Researcher: The starting design is an antibody Fv against bacterial large ribosomal subunit protein uL29.

Target: MMKAKEIREMSAAELETKIAELKKDLFNLRLQHATNQLDNTNKISEVKRDIARVNTVLRELQLAGK

Starting design: VH: QVQLVQSGAEVKKPGSSVKVSCKASGGTLSNYFVSWVRQAPGQGLEWMGWIFPKFGITNYAQKFQGRVIITADESSNTAYMELNSLKSEDTAVYYCAKGLGKFDVFSDDPFHLGLDIWGQGTMVTVSS VL: DIVLTQTPLSLPVSLGDQASISCRSSQSLLHSNGNNYLHWYLQKPGQSPKLLIYKASNRASGVPDRFSGSGSGTDFTLKISRVEAEDLGVYFCSQTFNVLHPTFGAGTKLELK

Predicted complex (target, then binder):
């Protein structure tokens, strides 16, 4: 799980890259879950939360740059 | 909307390989599942595998595991299916087809594998 | 593998008839999200398959309202209220409930008697 300080230290470009990485992770977790191969179902919720946190910070940076 | 155009018919000898292309226009394939489905003459439809081009993630039917390689090239908006060690039983029309909706990781229905757009098909004949 | 059994395999009709095609699944296709992952395709002679119905009952874009899908779980039906000449061909059901191994039924040929 990512910490807020870690996220806020990232540039907009780094945040966009991180969102893409987290979405690929979530894709694989959802595939594992759909095939009954996911041992820790809390991982899906954790990655969703991280995506939401990163998106929030990215949106704040984009609004401030206007 | 999206249209899929496949490469032309092929005649192959047993033991050889074939690579069929599937080029999209009118939209990008990157956020859609692309499936390959074949149909032997006079027979039904047989699913071979899919790719999700954005992540390069593939999945193959067990029957084809080890013989099929599905790839995609985002810069050319083209998917490919390669089938190796061809046998006469591989004589079929090969279709590519695009999944119905864009993939959405947050959806309760993230996998859109219903096939709404199909290529015209590529006849592959394997004969000695 | 999820096996889909279509009946009948051949359905002779006259134009204007009602037609009904069954697809039975070896296991439930009803997901916990409320969707049935069962789809219907029509393959006209010499053509690629075309999507008619997705997720049991939803008509694809451009599909006439004389086509309807129904059913849930293991039993599904495609109905054509008034068969037209353009409806002739082979109808396939397909499941994507198992995302790692989608499968097709054997097909039902709708043909003139």
């Amino acid at each position: 799980m990512m910490k807020a300080k870690e996220i806020r230290e990232m540039s907009a470009a780094e945040l966009e890259t991180k969102i893409a990485e987290l979405k690929k992770d979530l894709f694989n977790l959802r595939l594992q879950h759909a095939t009954n191969q996911l041992d820790n179902t809390n991982k899906i919720s954790e990655v969703k939360r991280d995506i939401a946190r990163v998106n929030t910070v990215l949106r704040e940076l984009q609004l401030a740059g206007k | 909307q999206v249209q899929l155009v496949q490469s032309g018919a092929e005649v192959k000898k047993p033991g050889s390989s074939v690579k069929v292309s599937c080029k999209a226009s009118g939209g990008t394939l990157s956020n859609y599942f692309v499936s390959w489905v074949r149909q032997a003459p006079g027979q039904g439809l047989e699913w071979m595998g899919w790719i999700f081009p954005k992540f390069g993630i593939t999945n193959y039917a067990q029957k084809f595991q080890g013989r099929v390689i599905i790839t995609a090239d985002e810069s050319s908006n083209t998917a490919y299916m390669e089938l190796n060690s061809l046998k006469s039983e591989d004589t079929a029309v090969y279709y590519c087809a695009k999944g119905l909706g864009k993939f959405d990781v947050f959806s309760d229905d993230p996998f859109h594998l219903g096939l709404d757009i199909w290529g015209q098909g590529t006849m592959v004949t394997v004969s000695s | 593998d999820i096996v889909l059994t279509q009946t009948p395999l051949s359905l002779p009709v006259s134009l204007g008839d009602q037609a009904s095609i069954s697809c039975r699944s070896s296991q439930s296709l009803l997901h916990s999200n409320g969707n049935n992952y069962l789809h219907w395709y029509l393959q006209k002679p010499g053509q690629s398959p075309k999507l008619l119905i997705y997720k049991a009952s939803n008509r694809a874009s451009g599909v006439p309202d004389r086509f309807s899908g129904s059913g849930s779980g293991t039993d599904f039906t495609l109905k054509i209220s008034r068969v037209e000449a353009e409806d002739l061909g082979v109808y396939f059901c397909s499941q994507t409930f198992n995302v790692l191994h989608p499968t097709f039924g054997a097909g039902t040929k709708l043909e003139l008697k």

How does it sit?

Modeller: All structures and outcomes here are computed, not measured, and may be mistaken. Numbering is sequential along each chain; binder residues carry VH or VL, and unprefixed residues are the target's.

The site is helical. VH F33, VH W50, VH F52, VH F55, VH I57, VH F103 and VH F111 surround F27. The CDR-H3 backbone hydrogen-bonds to R30, VH F106 lies against K48 and I51, and VL L100 meets L31 and T35.

Researcher: What happens with VH V105->Y and VH F111->R?

Modeller: The valine touches K23 and L26 and bonds to R30 through its backbone; the phenylalanine covers F27, R30 and L31. Predicted binding is about unchanged, so the start remains the working design. Tyrosine loses L26, while arginine trades the ring's packing for a hydrogen bond to the A34 backbone. New contacts from VH F106 and VH P110 may compensate.

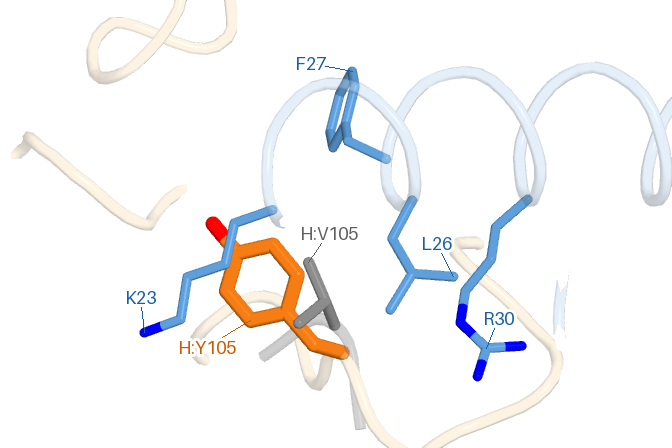
VH V105->Y beside K23, L26, F27 and R30, with the old side chain gray, the new orange and target residues blue. Each close-up shows one of several predicted models, with close polar atoms joined by dashes; the discussion ignores those that don't recur across predictions.

Researcher: And VH F55->L with VL V99->F?

Modeller: The phenylalanine rests on K23, K24 and F27; the valine grazes L31 and A34. This pair underperforms in silico. No reliable pose emerges to explain why.

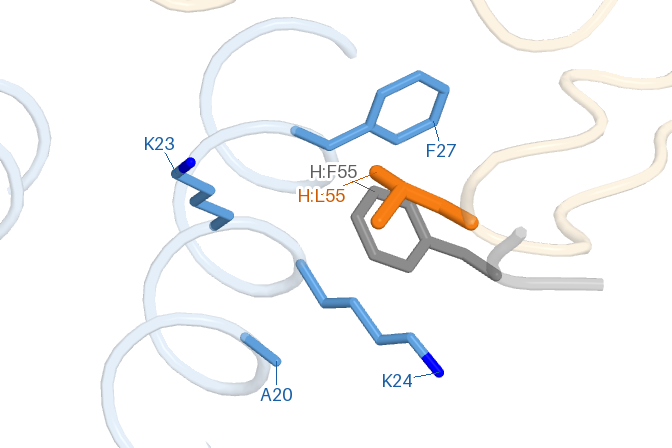
VH F55->L near K23, K24 and F27.

Researcher: VH I57->M with VH F106->Y?

Modeller: Isoleucine contacts F27, and phenylalanine K48 and I51. The prediction hardly moves. Methionine keeps F27, while tyrosine has no stable contact, at little apparent cost.

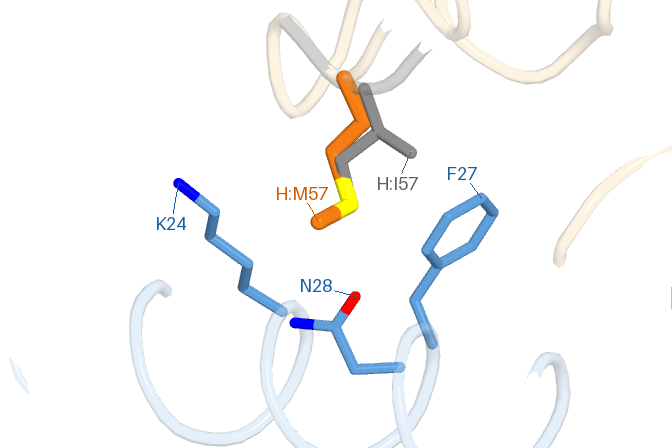
VH I57->M near K24, F27 and N28.

Researcher: What about VH F55->Y and VH P110->D?

Modeller: The ring sits on K23, K24 and F27, the proline on R30. These mutations are predicted to boost binding, and both enter the working design. Tyrosine keeps the ring's partners, and aspartate has no steady one. VH V105 gains F27 and the VH D109 backbone bonds to R30, so removing proline may let the loop settle differently.

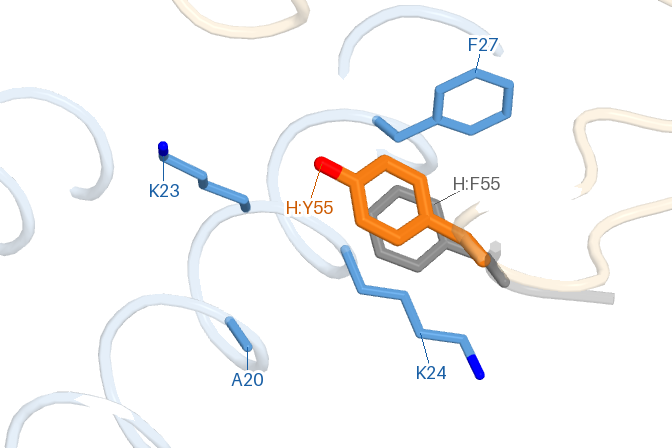
VH F55->Y near K23, K24 and F27.

Researcher: VH S30->R with VL F97->L?

Modeller: Neither original residue consistently touches the target, yet the trial underperforms in silico. Arginine finds no partner, leucine brushes A34 and VH F106 gains K23, which leaves the decline unexplained.

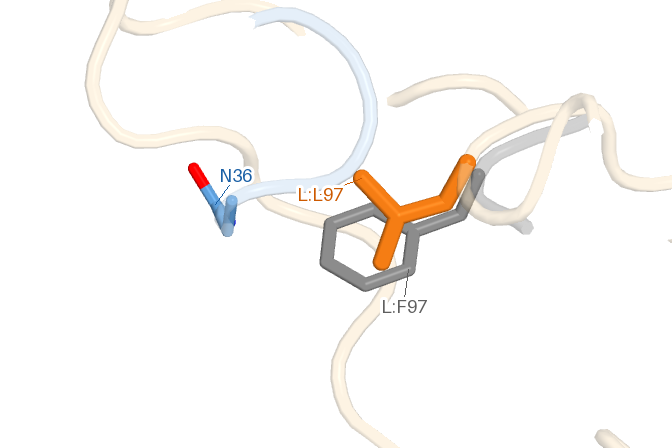
VL F97->L near N36, with the old binder laid onto the new pose.

Researcher: How do VH F103->P and VH D109->K fare?

Modeller: The phenylalanine lies against F27 and R30, and the aspartate's backbone bonds to R30. The pair is predicted to diminish binding. Proline only skims F27, lysine loses the bond, and VH W50 leaves F27. Proline may distort the loop, and a positive charge may sit poorly near R30.

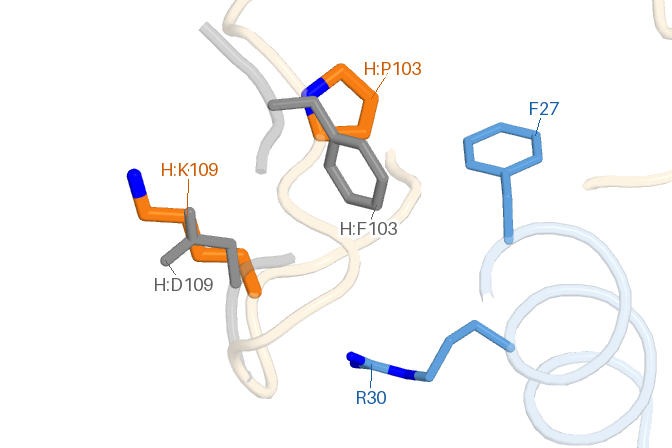
VH F103->P and VH D109->K beside F27 and R30.

Researcher: VH F106->Y with VH D109->G?

Modeller: The ring contacts K48 and I51, and the two backbones bond to K48 and R30 respectively. The variant roughly ties in silico and is not kept. Those contacts survive, though VH F111 loses F27. The R30 bond apparently needs no acidic side chain.

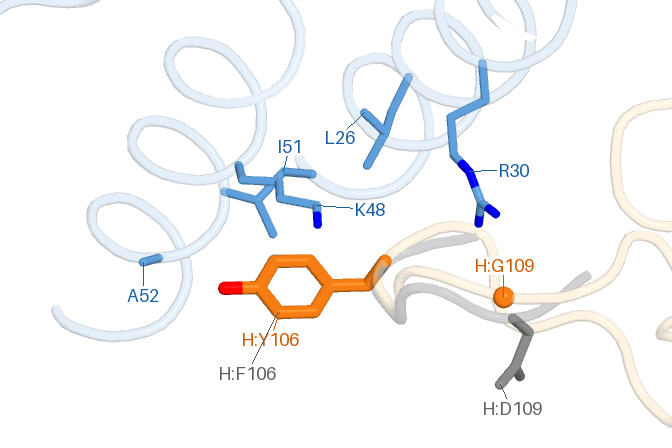
VH F106->Y and VH D109->G near R30, K48 and I51.

Researcher: And VH F52->Y with VH D109->Y?

Modeller: Phenylalanine meets F27, while aspartate supplies that backbone bond to R30. Predicted binding diminishes. VH Y52 holds F27, but VH Y109 scarcely reaches R30 and VH W50 loses F27. Either loss could contribute.

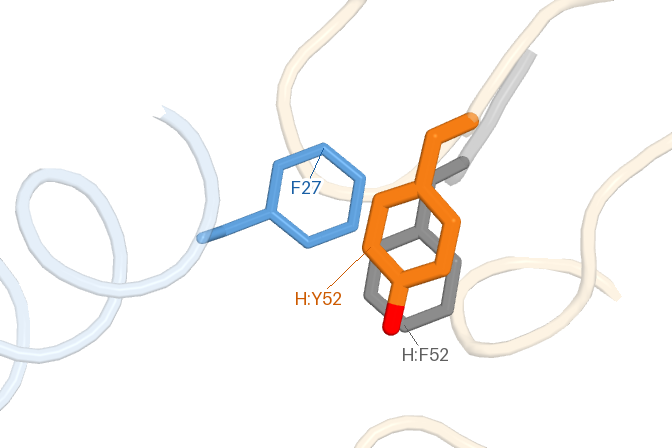
VH F52->Y beside F27.

Researcher: VH V105->W with VH F111->Y?

Modeller: Valine touches K23, L26 and F27 and bonds to R30; phenylalanine spans F27, R30, L31 and A34. In silico, this underperforms. Tryptophan lies on K23, I51 and A52 without the R30 bond, while tyrosine hydrogen-bonds to the F27 and L31 backbones. CDR-H2 sheds contacts, suggesting that the added bulk shifts the fit.

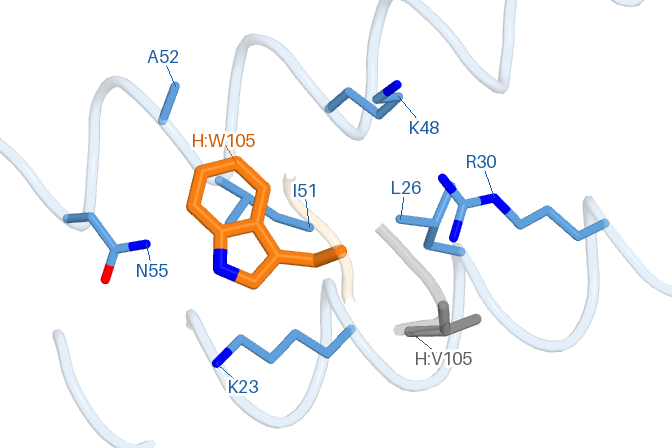
VH V105->W near K23, I51 and A52, with the old binder laid onto the new pose.

Researcher: What of VH S30->R with VH S107->Y?

Modeller: VH S30 has no steady contact; the VH S107 backbone bonds to target R30. The pair outperforms the working design in silico, and both mutations carry forward. Arginine still has no partner and tyrosine only grazes target R30, which now bonds to the backbones of VH F106 and VH D108 and releases VH D109. That rearrangement may explain the gain.

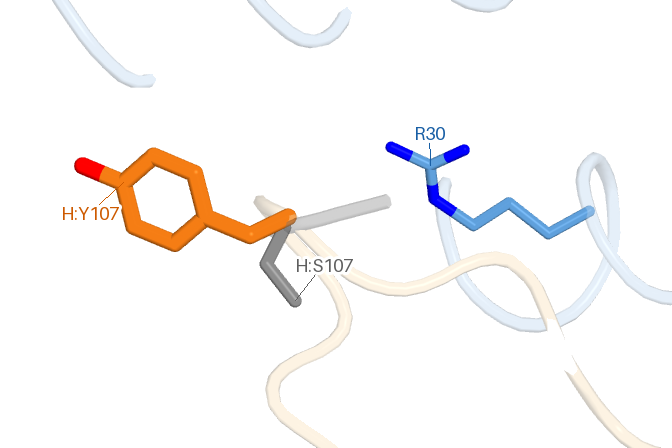
VH S107->Y beside target R30.

Researcher: VH F106->H with VL L100->Y?

Modeller: Phenylalanine lies on K48 and I51, with backbone bonds to R30 and K48; leucine touches T35. This is predicted to diminish binding sharply. Tyrosine adds L31, but histidine holds no stable contact. Its smaller, more polar ring probably suits I51 and the hydrocarbon stem of K48 poorly.

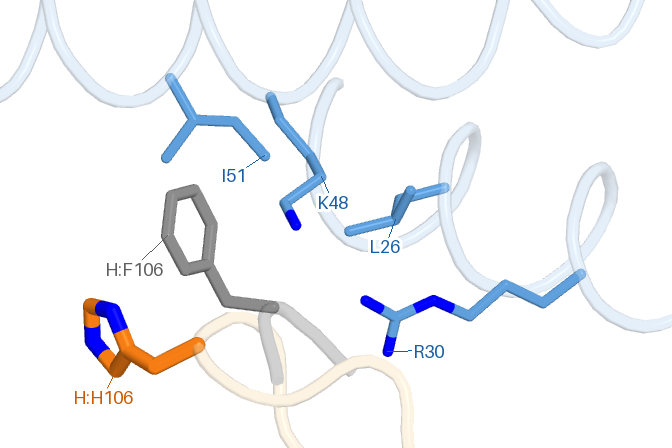
VH F106->H near L26, R30, K48 and I51.

Researcher: And VH D108->L with VH F111->L?

Modeller: The aspartate's backbone bonds to R30, and the ring covers F27, R30 and L31. The trial underperforms by a wide margin in silico. The backbone bond persists, but VH L111 retains only L31, making lost packing the likelier cause.

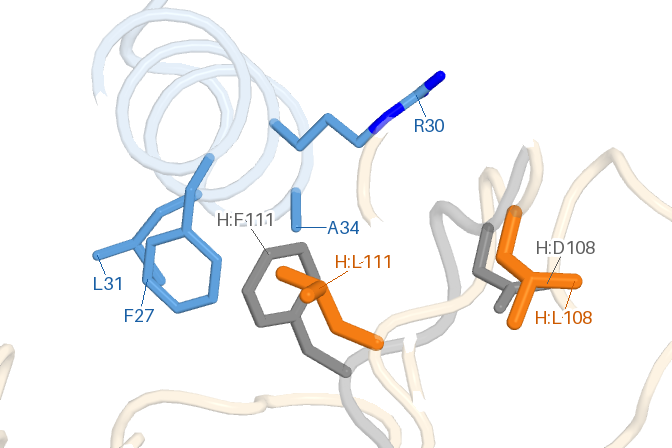
VH F111->L and VH D108->L near F27, R30, L31 and A34.

Researcher: VH I57->V with VH F106->T?

Modeller: Isoleucine meets K24 and F27; phenylalanine has its K48 and I51 packing and its backbone bonds. Binding is predicted to diminish. Valine loses K24 and threonine makes only glancing contacts, so both may be too short.

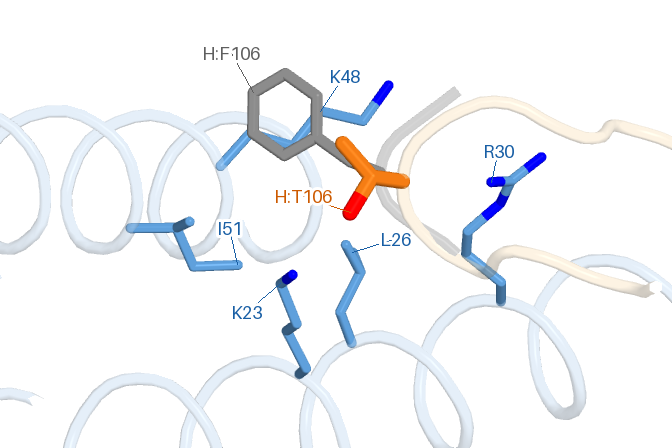
VH F106->T near K23, L26, R30, K48 and I51.

Researcher: How about VH F33->S and VL P102->Y?

Modeller: The phenylalanine touches F27, and the proline has no steady contact. This variant outperforms in silico and becomes the working design. Neither new residue engages the target steadily, but VH V105 gains packing against R30, VH F111 against A34 and VL L100 against L31, while VH Y55 loses K24. The benefit looks indirect and cannot be assigned to either mutation.

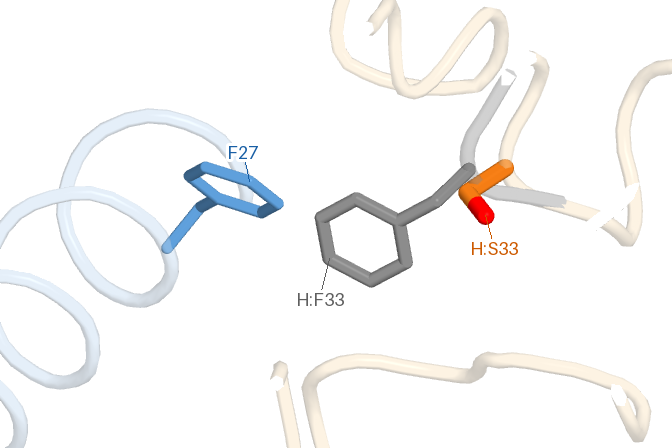
VH F33->S beside F27.

Researcher: VH V105->P with VH F106->M?

Modeller: Valine contacts K23, L26, F27 and R30; phenylalanine rests on K48 and I51. Together the mutations are predicted to diminish binding. Proline keeps its R30 bond but loses K23. Methionine reaches L26, K48 and I51 but lacks the former backbone bonds to R30 and K48, perhaps because the neighbouring proline constrains the loop.

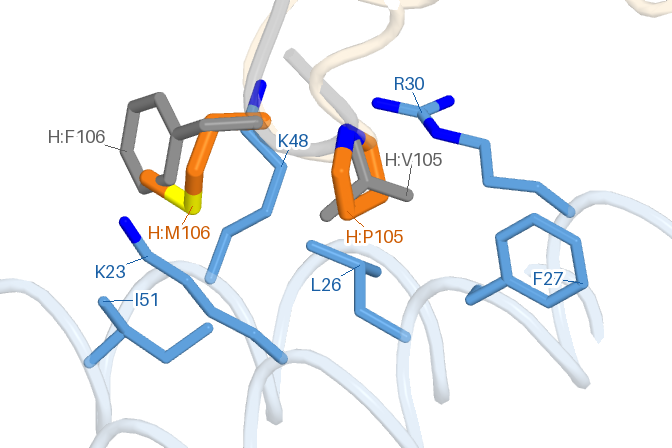
VH V105->P and VH F106->M near L26, F27, R30, K48 and I51.

Researcher: And VH W50->L with VH F111->W?

Modeller: Both originals touch F27 and L31, and the phenylalanine also R30 and A34. In silico, the pair underperforms heavily. Leucine has no lasting contact, and the new tryptophan keeps only F27 and L31. A larger ring at one position apparently cannot replace one removed at the other.

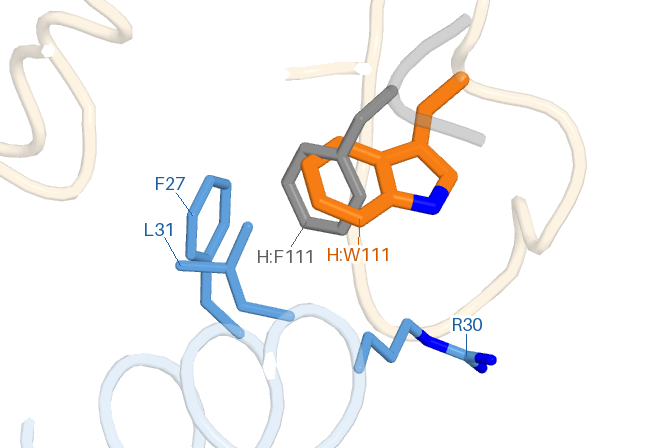
VH F111->W near F27, R30 and L31, with the old binder laid onto the new pose.

Researcher: VH Y107->W with VH F111->D?

Modeller: Tyrosine brushes R30; phenylalanine covers F27, R30, L31 and A34. Predicted binding diminishes greatly, and the pose is too uncertain to read. Placing a carboxylate against that largely hydrophobic patch is a plausible cause.

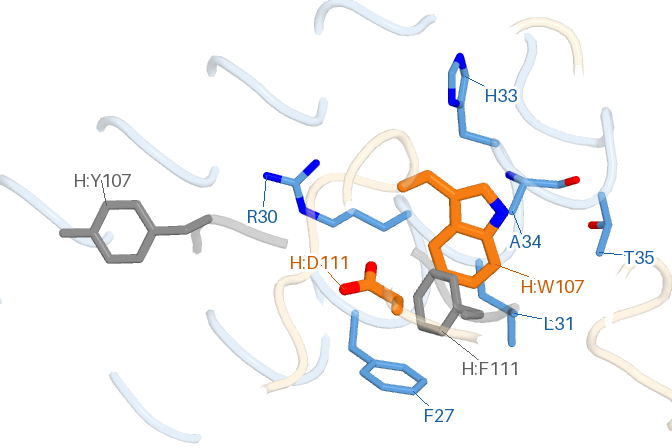
VH F111->D and VH Y107->W near F27, R30, L31 and A34, with the variant laid onto the earlier pose.

Researcher: Which design is best overall?

Modeller: The one carrying VH S30->R, VH F33->S, VH F55->Y, VH S107->Y, VH P110->D and VL P102->Y. It far outperforms the start in silico, with a confidently predicted interface.

Final design: VH: QVQLVQSGAEVKKPGSSVKVSCKASGGTLRNYSVSWVRQAPGQGLEWMGWIFPKYGITNYAQKFQGRVIITADESSNTAYMELNSLKSEDTAVYYCAKGLGKFDVFYDDDFHLGLDIWGQGTMVTVSS VL: DIVLTQTPLSLPVSLGDQASISCRSSQSLLHSNGNNYLHWYLQKPGQSPKLLIYKASNRASGVPDRFSGSGSGTDFTLKISRVEAEDLGVYFCSQTFNVLHYTFGAGTKLELK

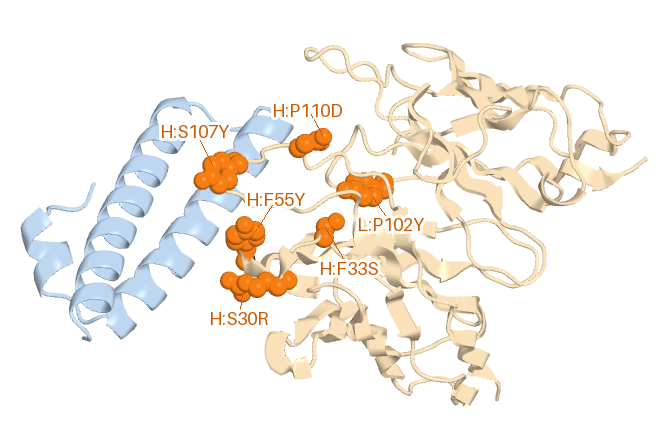
The final complex, with the target pale blue, the binder pale orange and side chains that differ from the start as orange spheres.

Researcher: What does this target want from a binder?

Modeller: The predictions favor an aromatic, hydrophobic enclosure for F27, built from VH W50, VH F52, VH Y55, VH I57, VH F103 and VH F111, with VL L100 covering L31 and T35. They favor compact valine at VH 105, phenylalanine or tyrosine at VH 106 against K48 and I51, and backbone hydrogen bonds to R30 from VH 105, VH 106 and VH 108.

Because mutations come in pairs, individual cautions are tentative. The predictions disfavor proline at VH 103 or VH 105, histidine or threonine at VH 106, and shrinking VH W50. Phenylalanine is the safest choice at VH 111: only the arginine variant, with new contacts nearby, holds level.